# Notes on a helical minibinder for a DUF5753 domain protein

The surface covered here belongs to a DUF5753 domain-containing protein from *Actinoalloteichus hoggarensis*. It is built from target helices and one short loop, and it mixes greasy patches, an exposed aromatic ring, prolines and several acidic side chains. The binder is a 68-residue minibinder that lays two helices across it. Nothing described here was made or tested in a laboratory: the structures are computed, and every effect on binding is a prediction.

Target sequence: MSYRGSSATSMVRKGVRTCSGGLIPGLLQTEEYIRAVIRGAAPNFRSSEEELRVTARMTRQQRLADGDPLHLTAVNSEAALRQCVGGIAVLGSQLEHLVTLMERHPENLDVRMIPFTAGSFDALDGSGFYLIGFASPRLPTLAWRETVTSTSLIDHTMTVREYTLACHQAEERSLDREESLRLVFGTPPRSCRERQVFQRPATRGTVDQVHP

Starting binder sequence: MSDKELLAMLKYQIGSKFAIEKEKHGRVEEEVADAFMKRMRRIFKLTDDQYAILMKEADRVVAYLNSQ

Co-folded model of the target and the binder:
């Protein structure tokens, strides 16, 4: 009853497309990465508020492994692989998780990386967006913006068209799936060498041996 | 990317991955190292010669880290 079969509309409109610049898309995040993002953007959240948002994100991710799985196309800047989120161990686990998802879900998950050599202009606003297509022909494509602190559903036709064009252009500049996988696997996680109040002890026993 | 550049990058990744494993778990488990190397071989479609070079590096890094 809720399903209204229009083959052309349902095939094109069923699924999610996302373009993001600085962060791994929420549907692809590990729990620890999610927590690091939340803590960095909304340090005033209580533990209960953090838990609700973590749970919501983790629940949505189950759709990737579902019997009728979500189709996701994710175009991401290389910057998302290098942005230190949660420190070297958290980022490292996140990148390994991304490789695992890309290998396990070839039929419904299409992750494409925009390398720095492509100019990365498609990450221009820094915040990602989602384009949501529905099987029902009555439901237009929607855009969805989600920040740590807010969500916005966008149904304004011209704005959705602008996001659709931006996402398409990002896809054209991106590596193919195989090269994207190689970039993700080949990007070592980096420690957070932030410019905040880093105060090294007077001792210098730490050898900063940069591997080749 | 040249073969030299590819091998250097993958050697760095071996060092990075195994150092993180050592710090996180106190050692690098053989099963973890083996799975990582097989994944690397598959993803980069490494030749037998390339894989042999990288396995030699992996074995050295594991032995070093687990001896610390």
């Amino acid at each position: 009853m809720s399903y209204r079969g229009s083959s052309a509309t349902s095939m094109v409109r069923k699924g999610v497309r996302t373009c993001s610049g600085g962060l791994i898309p929420g549907l692809l995040q590990t729990e620890e990465y999610i927590r690091a993002v939340i803590r960095g953007a909304a340090p005033n959240f209580r533990s209960s508020e953090e838990e609700l948002r973590v749970t919501a994100r983790m629940t949505r991710q189950q759709r990737l492994a579902d019997g009728d799985p979500l189709h996701l196309t994710a175009v991401n800047s290389e910057a998302a692989l290098r942005q230190c989120v949660g420190g070297i161990a958290v980022l490292g686990s996140q990148l390994e998780h991304l490789v695992t998802l890309m290998e396990r879900h070839p039929e419904n998950l299409d992750v494409r990386m925009i390398p720095f050599t492509a100019g990365s202009f498609d990450a221009l606003d820094g915040s990602g967006f989602y384009l949501i297509g529905f099987a029902s022909p009555r439901l237009p494509t929607l855009a969805w913006r989600e920040t740590v602190t807010s969500t916005s559903l966008i149904d304004h036709t011209m704005t959705v068209r602008e996001y659709t064009l931006a996402c398409h252009q990002a896809e054209e500049r991106s590596l193919d799936r195989e090269e994207s996988l190689r970039l993700v696997f080949g990007t070592p996680p980096r420690s957070c060498r932030e410019r905040q109040v880093f105060q090294r002890p007077a001792t210098r026993g730490t050898v900063d041996q940069v591997h080749p | 990317m040249s073969d030299k550049e590819l091998l250097a990058m993958l050697k760095y990744q071996i060092g990075s991955k195994f150092a993180i494993e050592k710090e996180k778990h106190g050692r690098v488990e053989e099963e973890v190292a083996d799975a990582f190397m097989k994944r690397m071989r598959r993803i980069f479609k490494l030749t037998d010669d390339q894989y042999a070079i990288l396995m030699k590096e992996a074995d050295r890094v594991v032995a070093y880290l687990n001896s610390q």

On the target, helical residues I88, S93, E96, V99, T100, E103, E178, L181, R182, F185 and G186 form most of the site, and T187, P188 and P189 form the loop. In the starting model, binder helix 1 placed Y12 and Q13 near target G186 and P188, I20 against I88 and P189, and K17 beside E96, with which it formed a salt bridge. Binder helix 2 set F36, R39, M40, I43 and F44 around target F185. Binder R39 and R42 both formed salt bridges with target E103, and K45, just past the helix, paired with E178. Each trial below changed the reference, meaning the best design so far.

1. Trial 1 tested F44Y, on binder helix 2, and it gave a predicted gain. Both F44 and Y44 lay against target R182 and F185, while M9, Y12 and Q13 lost contacts on helix 1. The listed contacts therefore do not explain the gain; perhaps the added hydroxyl suited a spot beside a charged arginine while the ring was kept. Y44 entered the reference.

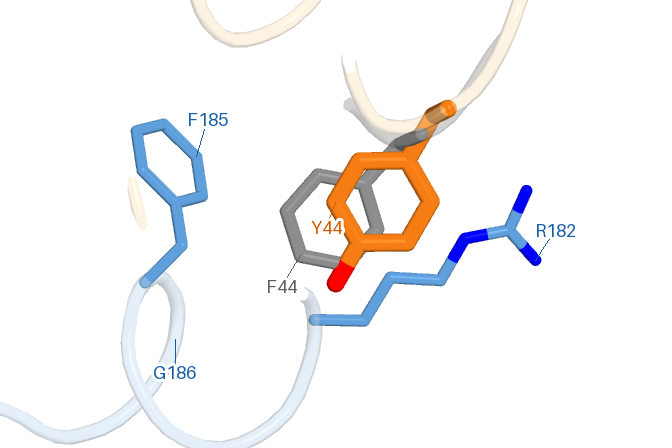
Close-up of F44Y with target R182, F185 and G186; the old side chain is gray, the new one orange and the target's residues blue. Each close-up shows one of several predicted models, with close polar atoms joined by dashes; a bond that most other predictions lack is treated as absent in the text.

2. Trial 2 tested D3E, near the start of binder helix 1, and it was predicted to be neutral. Neither D3 nor E3 had a lasting contact with the target, and the negative charge was unchanged, so little difference would be expected. The reference kept D3.

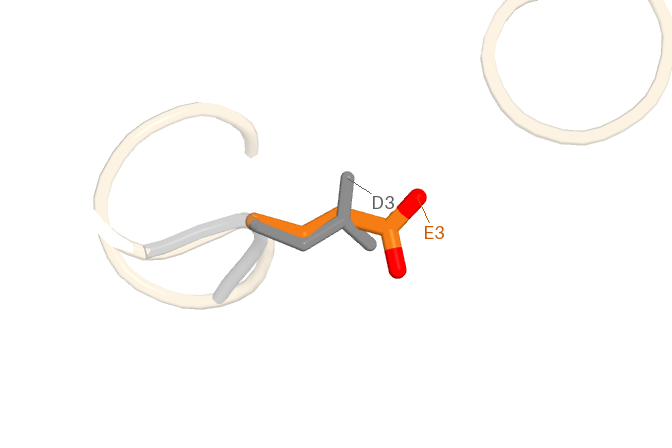
Close-up of D3E, with no target residue near enough to be drawn.

3. Trial 3 tested I43L, in the middle of binder helix 2, and computed binding went down. I43 had touched target L181, R182 and F185; L43 kept L181 and F185, gave up R182 and met E103. The backbone hydrogen bond to R182 survived. Leucine is as large and greasy as isoleucine, so the difference in shape may be what mattered. I43 stayed.

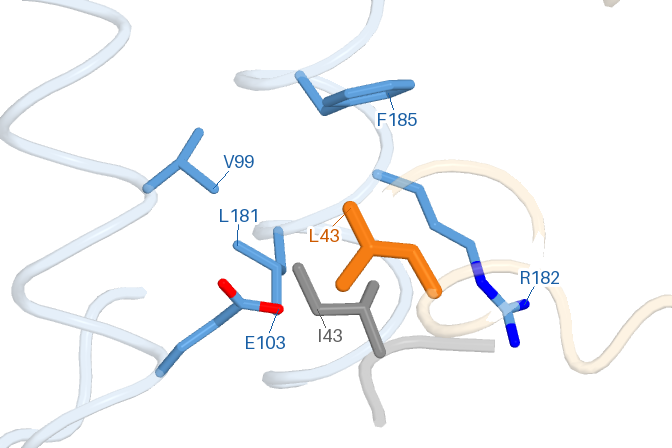
Close-up of I43L with target V99, E103, L181, R182 and F185.

4. Trial 4 tested R39Y, on binder helix 2, and predicted affinity decreased sharply. R39 had rested against target V99 and F185, hydrogen-bonded to T100 and formed a salt bridge with E103. With Y39 the complex could not be modelled with confidence, so no new contacts can be read. A likely reason is that tyrosine has no positive charge to offer E103. R39 stayed.

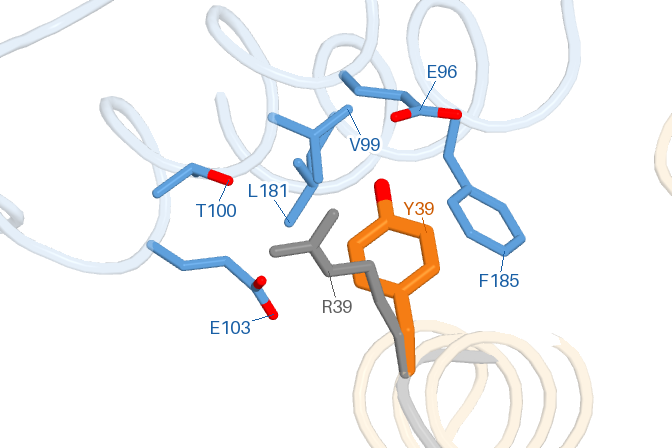
Close-up of R39Y, the variant laid onto the earlier design's pose, with target E96, V99, T100, E103, L181 and F185.

5. Trial 5 tested Y44H, at the position changed in trial 1, and a predicted loss followed. H44 still met target R182 and F185, and binder Q13 even regained a hydrogen bond to the backbone of F185. The contacts do not account for the loss, though histidine's smaller ring may cover the surface less well. The reference kept Y44.

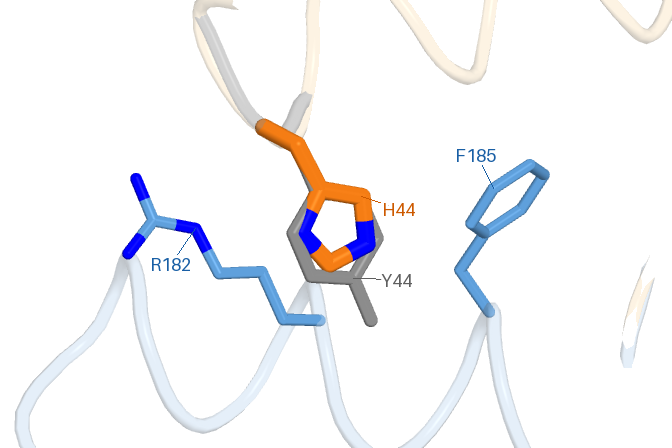
Close-up of Y44H, the old binder laid onto the new pose, with target R182 and F185.

6. Trial 6 tested R39L, and it was predicted to be deleterious. L39 kept the greasy contacts with target V99 and F185 and touched E103, but the hydrogen bond to T100 and the salt bridge with E103 were gone. Leucine can replace arginine's bulk but not its charge, which probably explains the loss. R39 stayed.

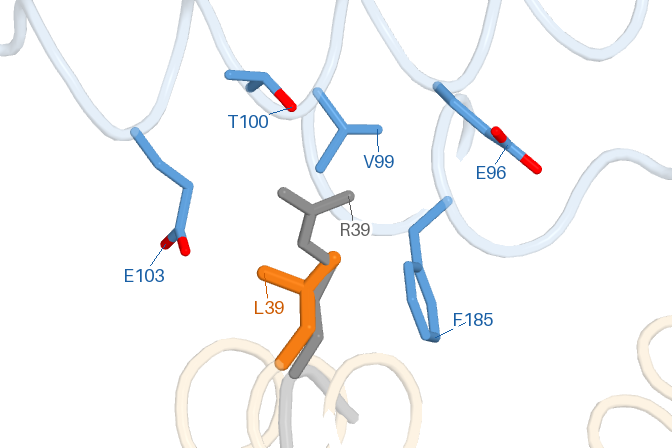
Close-up of R39L with target E96, V99, T100, E103 and F185.

7. Trial 7 tested K24H, toward the end of the contact face of binder helix 1, and computed binding was essentially unchanged. K24 had leaned on target A89 in the reference, and H24 leaned on I88 instead. One modest contact replaced another, which may be why the swap cost nothing. K24 was retained.

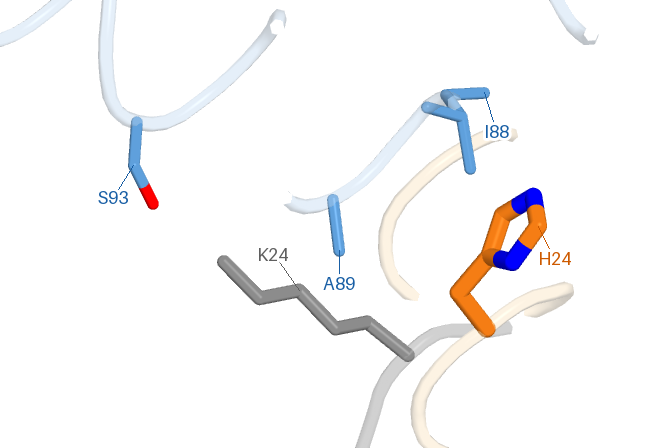
Close-up of K24H with target I88, A89 and S93.

8. Trial 8 tested R42H, on binder helix 2, and it is expected to hurt. R42 had held a salt bridge with target E103, whereas H42 made only slight contact with that residue. Histidine is shorter and mostly uncharged at neutral pH, so it was probably a poor partner for the acid. R42 stayed.

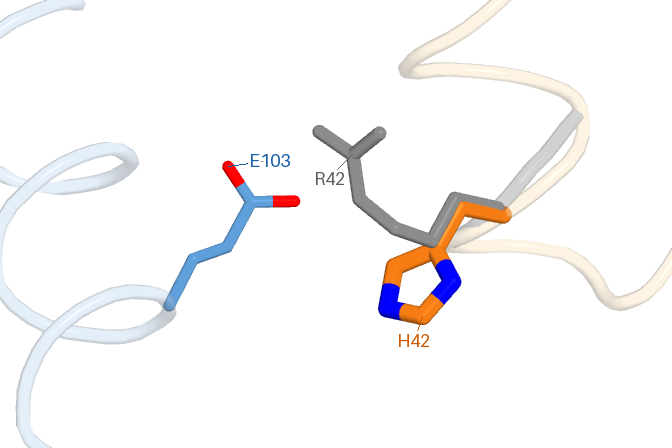
Close-up of R42H with target E103.

9. Trial 9 tested R42I at the same position, and again predicted affinity decreased. The salt bridge with target E103 disappeared, and I42 found no lasting contact to replace it. A greasy side chain cannot pair with an acid, which fits the result. R42 stayed.

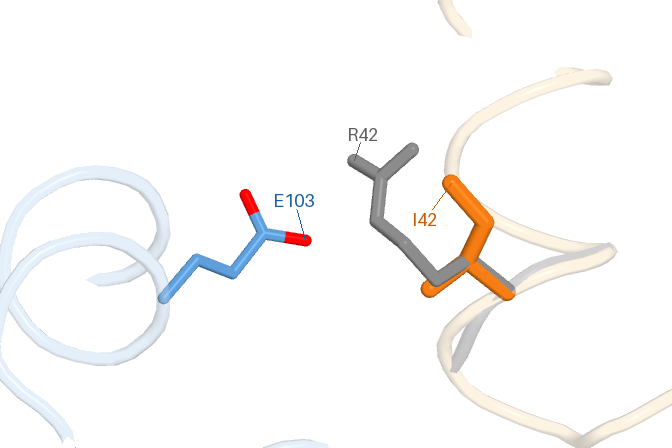
Close-up of R42I with target E103.

10. Trial 10 tested S16T, on binder helix 1, and no real change in binding was predicted. S16 had only grazed target P188, and T16 rested against it more fully. The extra methyl group seems to have added too little to matter. S16 was retained.

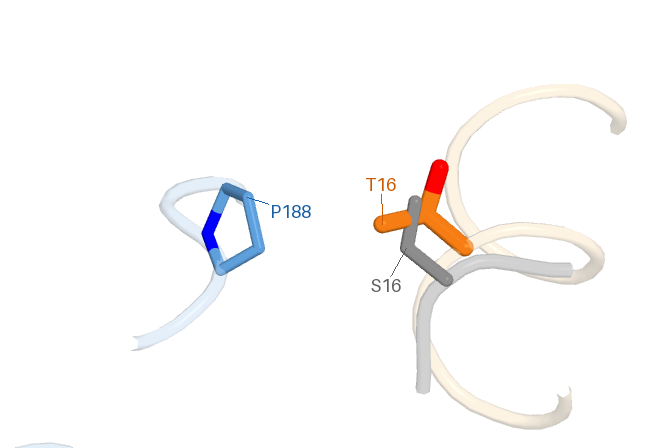
Close-up of S16T with target P188.

11. Trial 11 tested M40Q, on binder helix 2, and it brought a large predicted loss. M40 had lain against the ring of target F185; with Q40 no trustworthy arrangement of the complex emerged. Glutamine is similar in length but polar, so it was probably a poor match for an aromatic ring. M40 stayed.

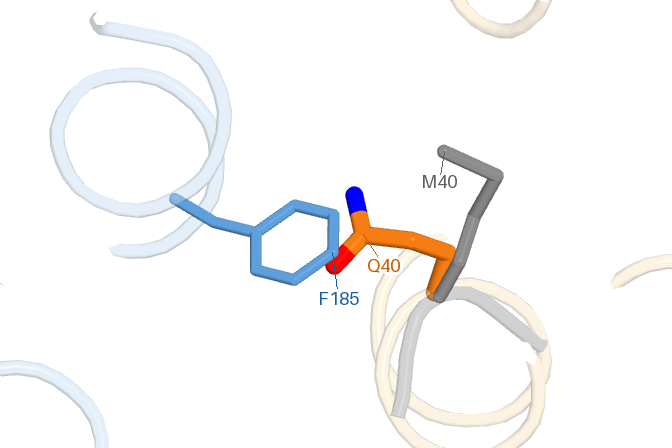
Close-up of M40Q, the variant laid onto the earlier design's pose, with target F185.

12. Trial 12 tested I43V, and computed binding went down. V43 touched the same target residues as I43 (L181, R182 and F185) and kept the backbone hydrogen bond to R182. The contact list shows no difference, but valine is smaller and may have filled the space less completely. I43 stayed.

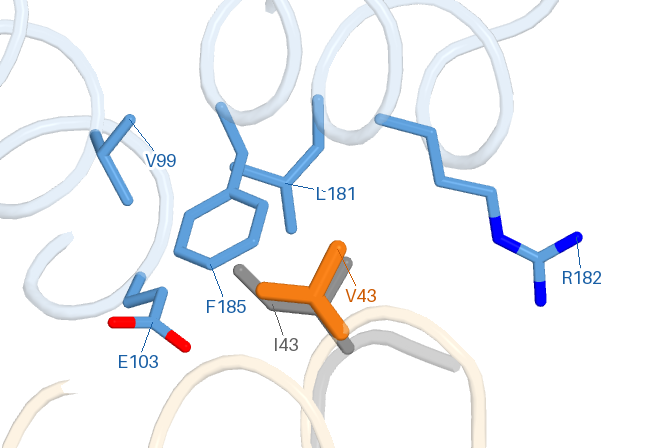
Close-up of I43V with target V99, E103, L181, R182 and F185.

13. Trial 13 tested F36M, at the near end of binder helix 2, and it was predicted to be deleterious. F36 had sat against target F185, which M36 hardly reached. Elsewhere Y12 and Q13 met target P188, and K17 hydrogen-bonded to the backbone of F185, yet these gains did not make up the difference. Losing an aromatic ring beside F185 is the likely cause. F36 stayed.

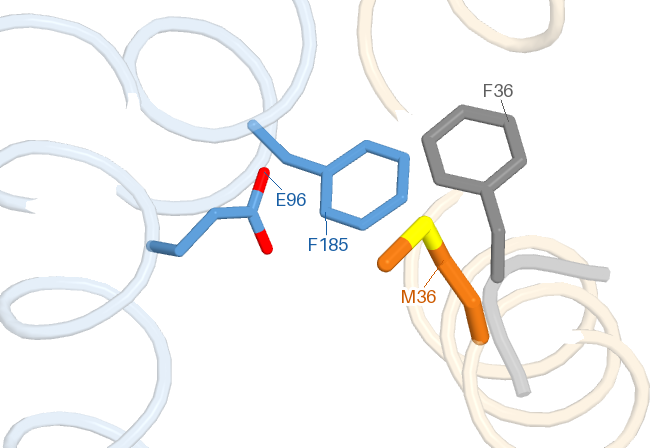
Close-up of F36M with target E96 and F185.

14. Trial 14 tested I43F, and it was predicted to be beneficial. F43 reached target V99 and E103 as well as L181 and F185; it lost the side-chain contact with R182 but kept the backbone hydrogen bond there. Binder R39 also gained a salt bridge with E96, while Y44 lost its contact with F185. The larger aromatic side chain probably filled the greasy patch better. F43 joined Y44 in the reference.

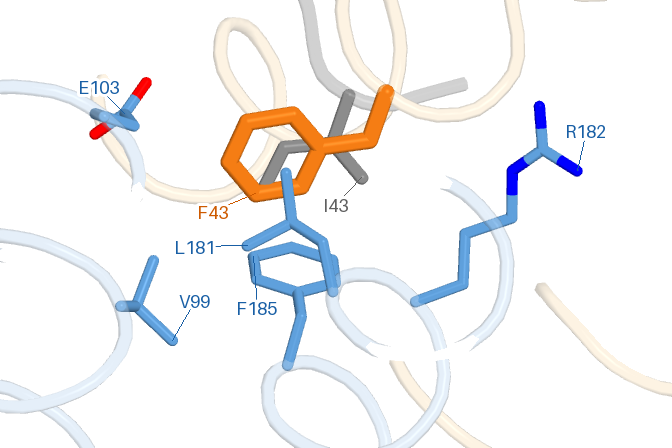
Close-up of I43F with target V99, E103, L181, R182 and F185.

15. Trial 15 tested M9F, on binder helix 1, and predicted affinity fell steeply. Neither M9 in the reference nor F9 in the variant had a lasting contact with the target. The contacts offer no explanation, and the cause remains open. M9 stayed.

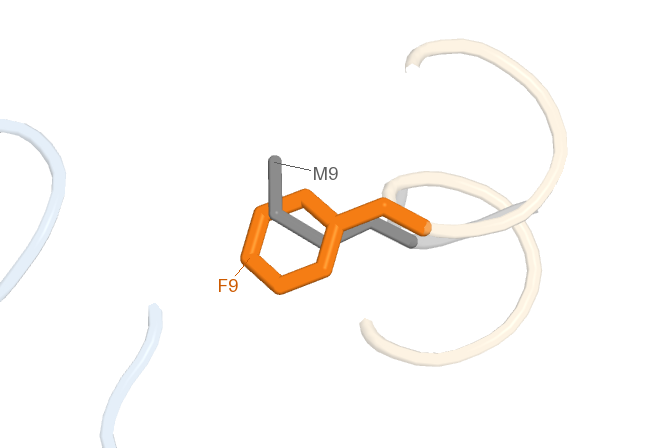
Close-up of M9F, with no target residue near enough to be drawn.

16. Trial 16 tested K17N, on binder helix 1, and a large loss in binding was predicted. K17 had formed a salt bridge with target E96; N17 lay against P188 instead. The binder also moved on the surface, and K45 lost its salt bridge with E178. Asparagine is shorter and uncharged, so it could not replace the lysine's pairing with E96. K17 stayed.

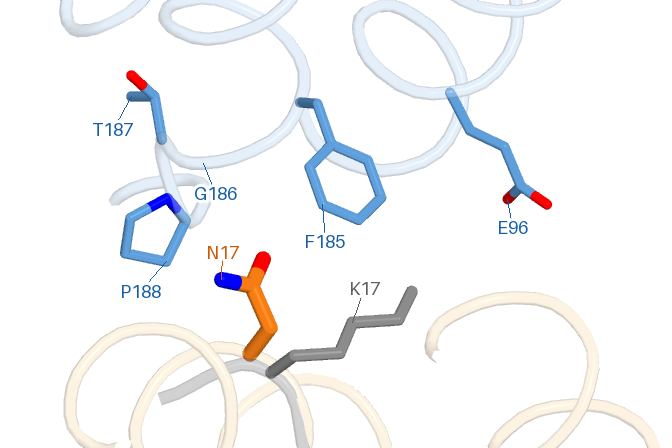
Close-up of K17N with target E96, F185, G186, T187 and P188.

17. Trial 17 tested R39Q, and it is expected to hurt badly. In the reference, R39 had salt bridges with target E96 and E103, a hydrogen bond to T100 and contacts with V99 and F185. The variant was modelled in a different arrangement, with Q39 only brushing L153. Glutamine is polar but uncharged, which again points to the positive charge. R39 stayed.

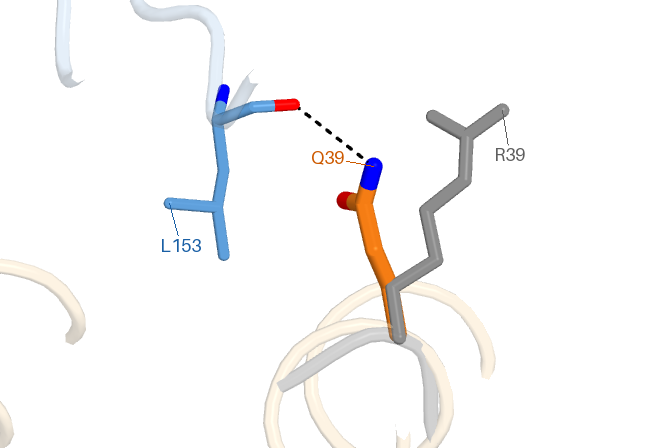
Close-up of R39Q, the old binder laid onto the new pose, with target L153.

18. Trial 18 tested Q13R, on binder helix 1, and computed binding went up. Q13 had touched only target G186; R13 met G186, T187 and P188, and its side chain hydrogen-bonded to the backbone of F185. Y12 regained P188 and Y44 hydrogen-bonded to the backbone of R182, although R39 lost its salt bridge with E96. Arginine's greater length probably let it reach more of the loop. R13 was carried forward.

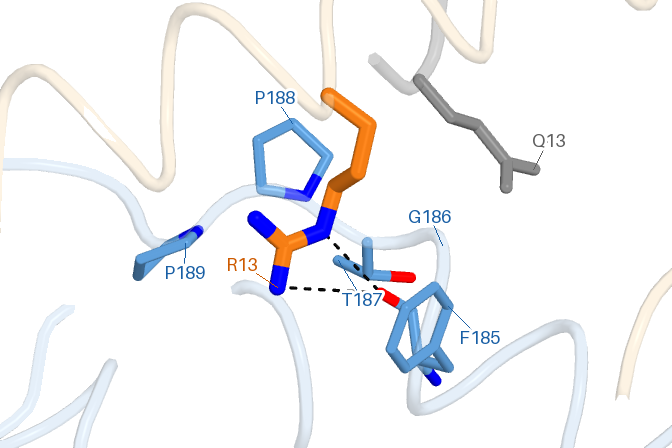
Close-up of Q13R with target F185, G186, T187, P188 and P189.

The best design overall was therefore the one from trial 18, which carries Q13R/I43F/F44Y. Taken together, these mutations gave a large predicted gain over the starting design, and the final interface was modelled with confidence.

Final binder sequence: MSDKELLAMLKYRIGSKFAIEKEKHGRVEEEVADAFMKRMRRFYKLTDDQYAILMKEADRVVAYLNSQ

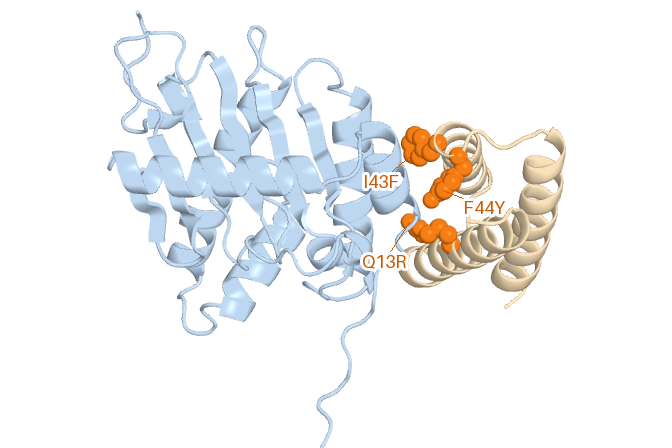
The whole final complex, with the target pale blue, the binder pale orange and the side chains that differ from the start shown as orange spheres.

What does this target want from a binder? The predictions favor a greasy, aromatic-rich center on helix 2, framed by positive charges. Position 43 faces target V99, L181 and F185, and phenylalanine was favored there over isoleucine, with leucine and valine predicted to be worse than isoleucine. Next to it, position 44 favored tyrosine over both phenylalanine and histidine, though the contacts do not say why. Positions 36 and 40 both meet F185: phenylalanine was favored over methionine at 36, and methionine over glutamine at 40.

The acidic residues call for long, positively charged partners. Arginine at 39 and 42 faces E103, and lysine at 17 faces E96; every uncharged or weakly charged replacement tried at these positions was predicted to lose binding. On helix 1, arginine at 13 was favored over glutamine along the G186 to P188 loop, although other contacts changed in the same trial. Positions 3, 16 and 24 tolerated the single mutation tried at each. Position 9 deserves caution, since phenylalanine was strongly disfavored there for no visible reason. The main things to avoid are giving up the charges opposite E96 and E103, and putting a polar side chain at position 40 against F185.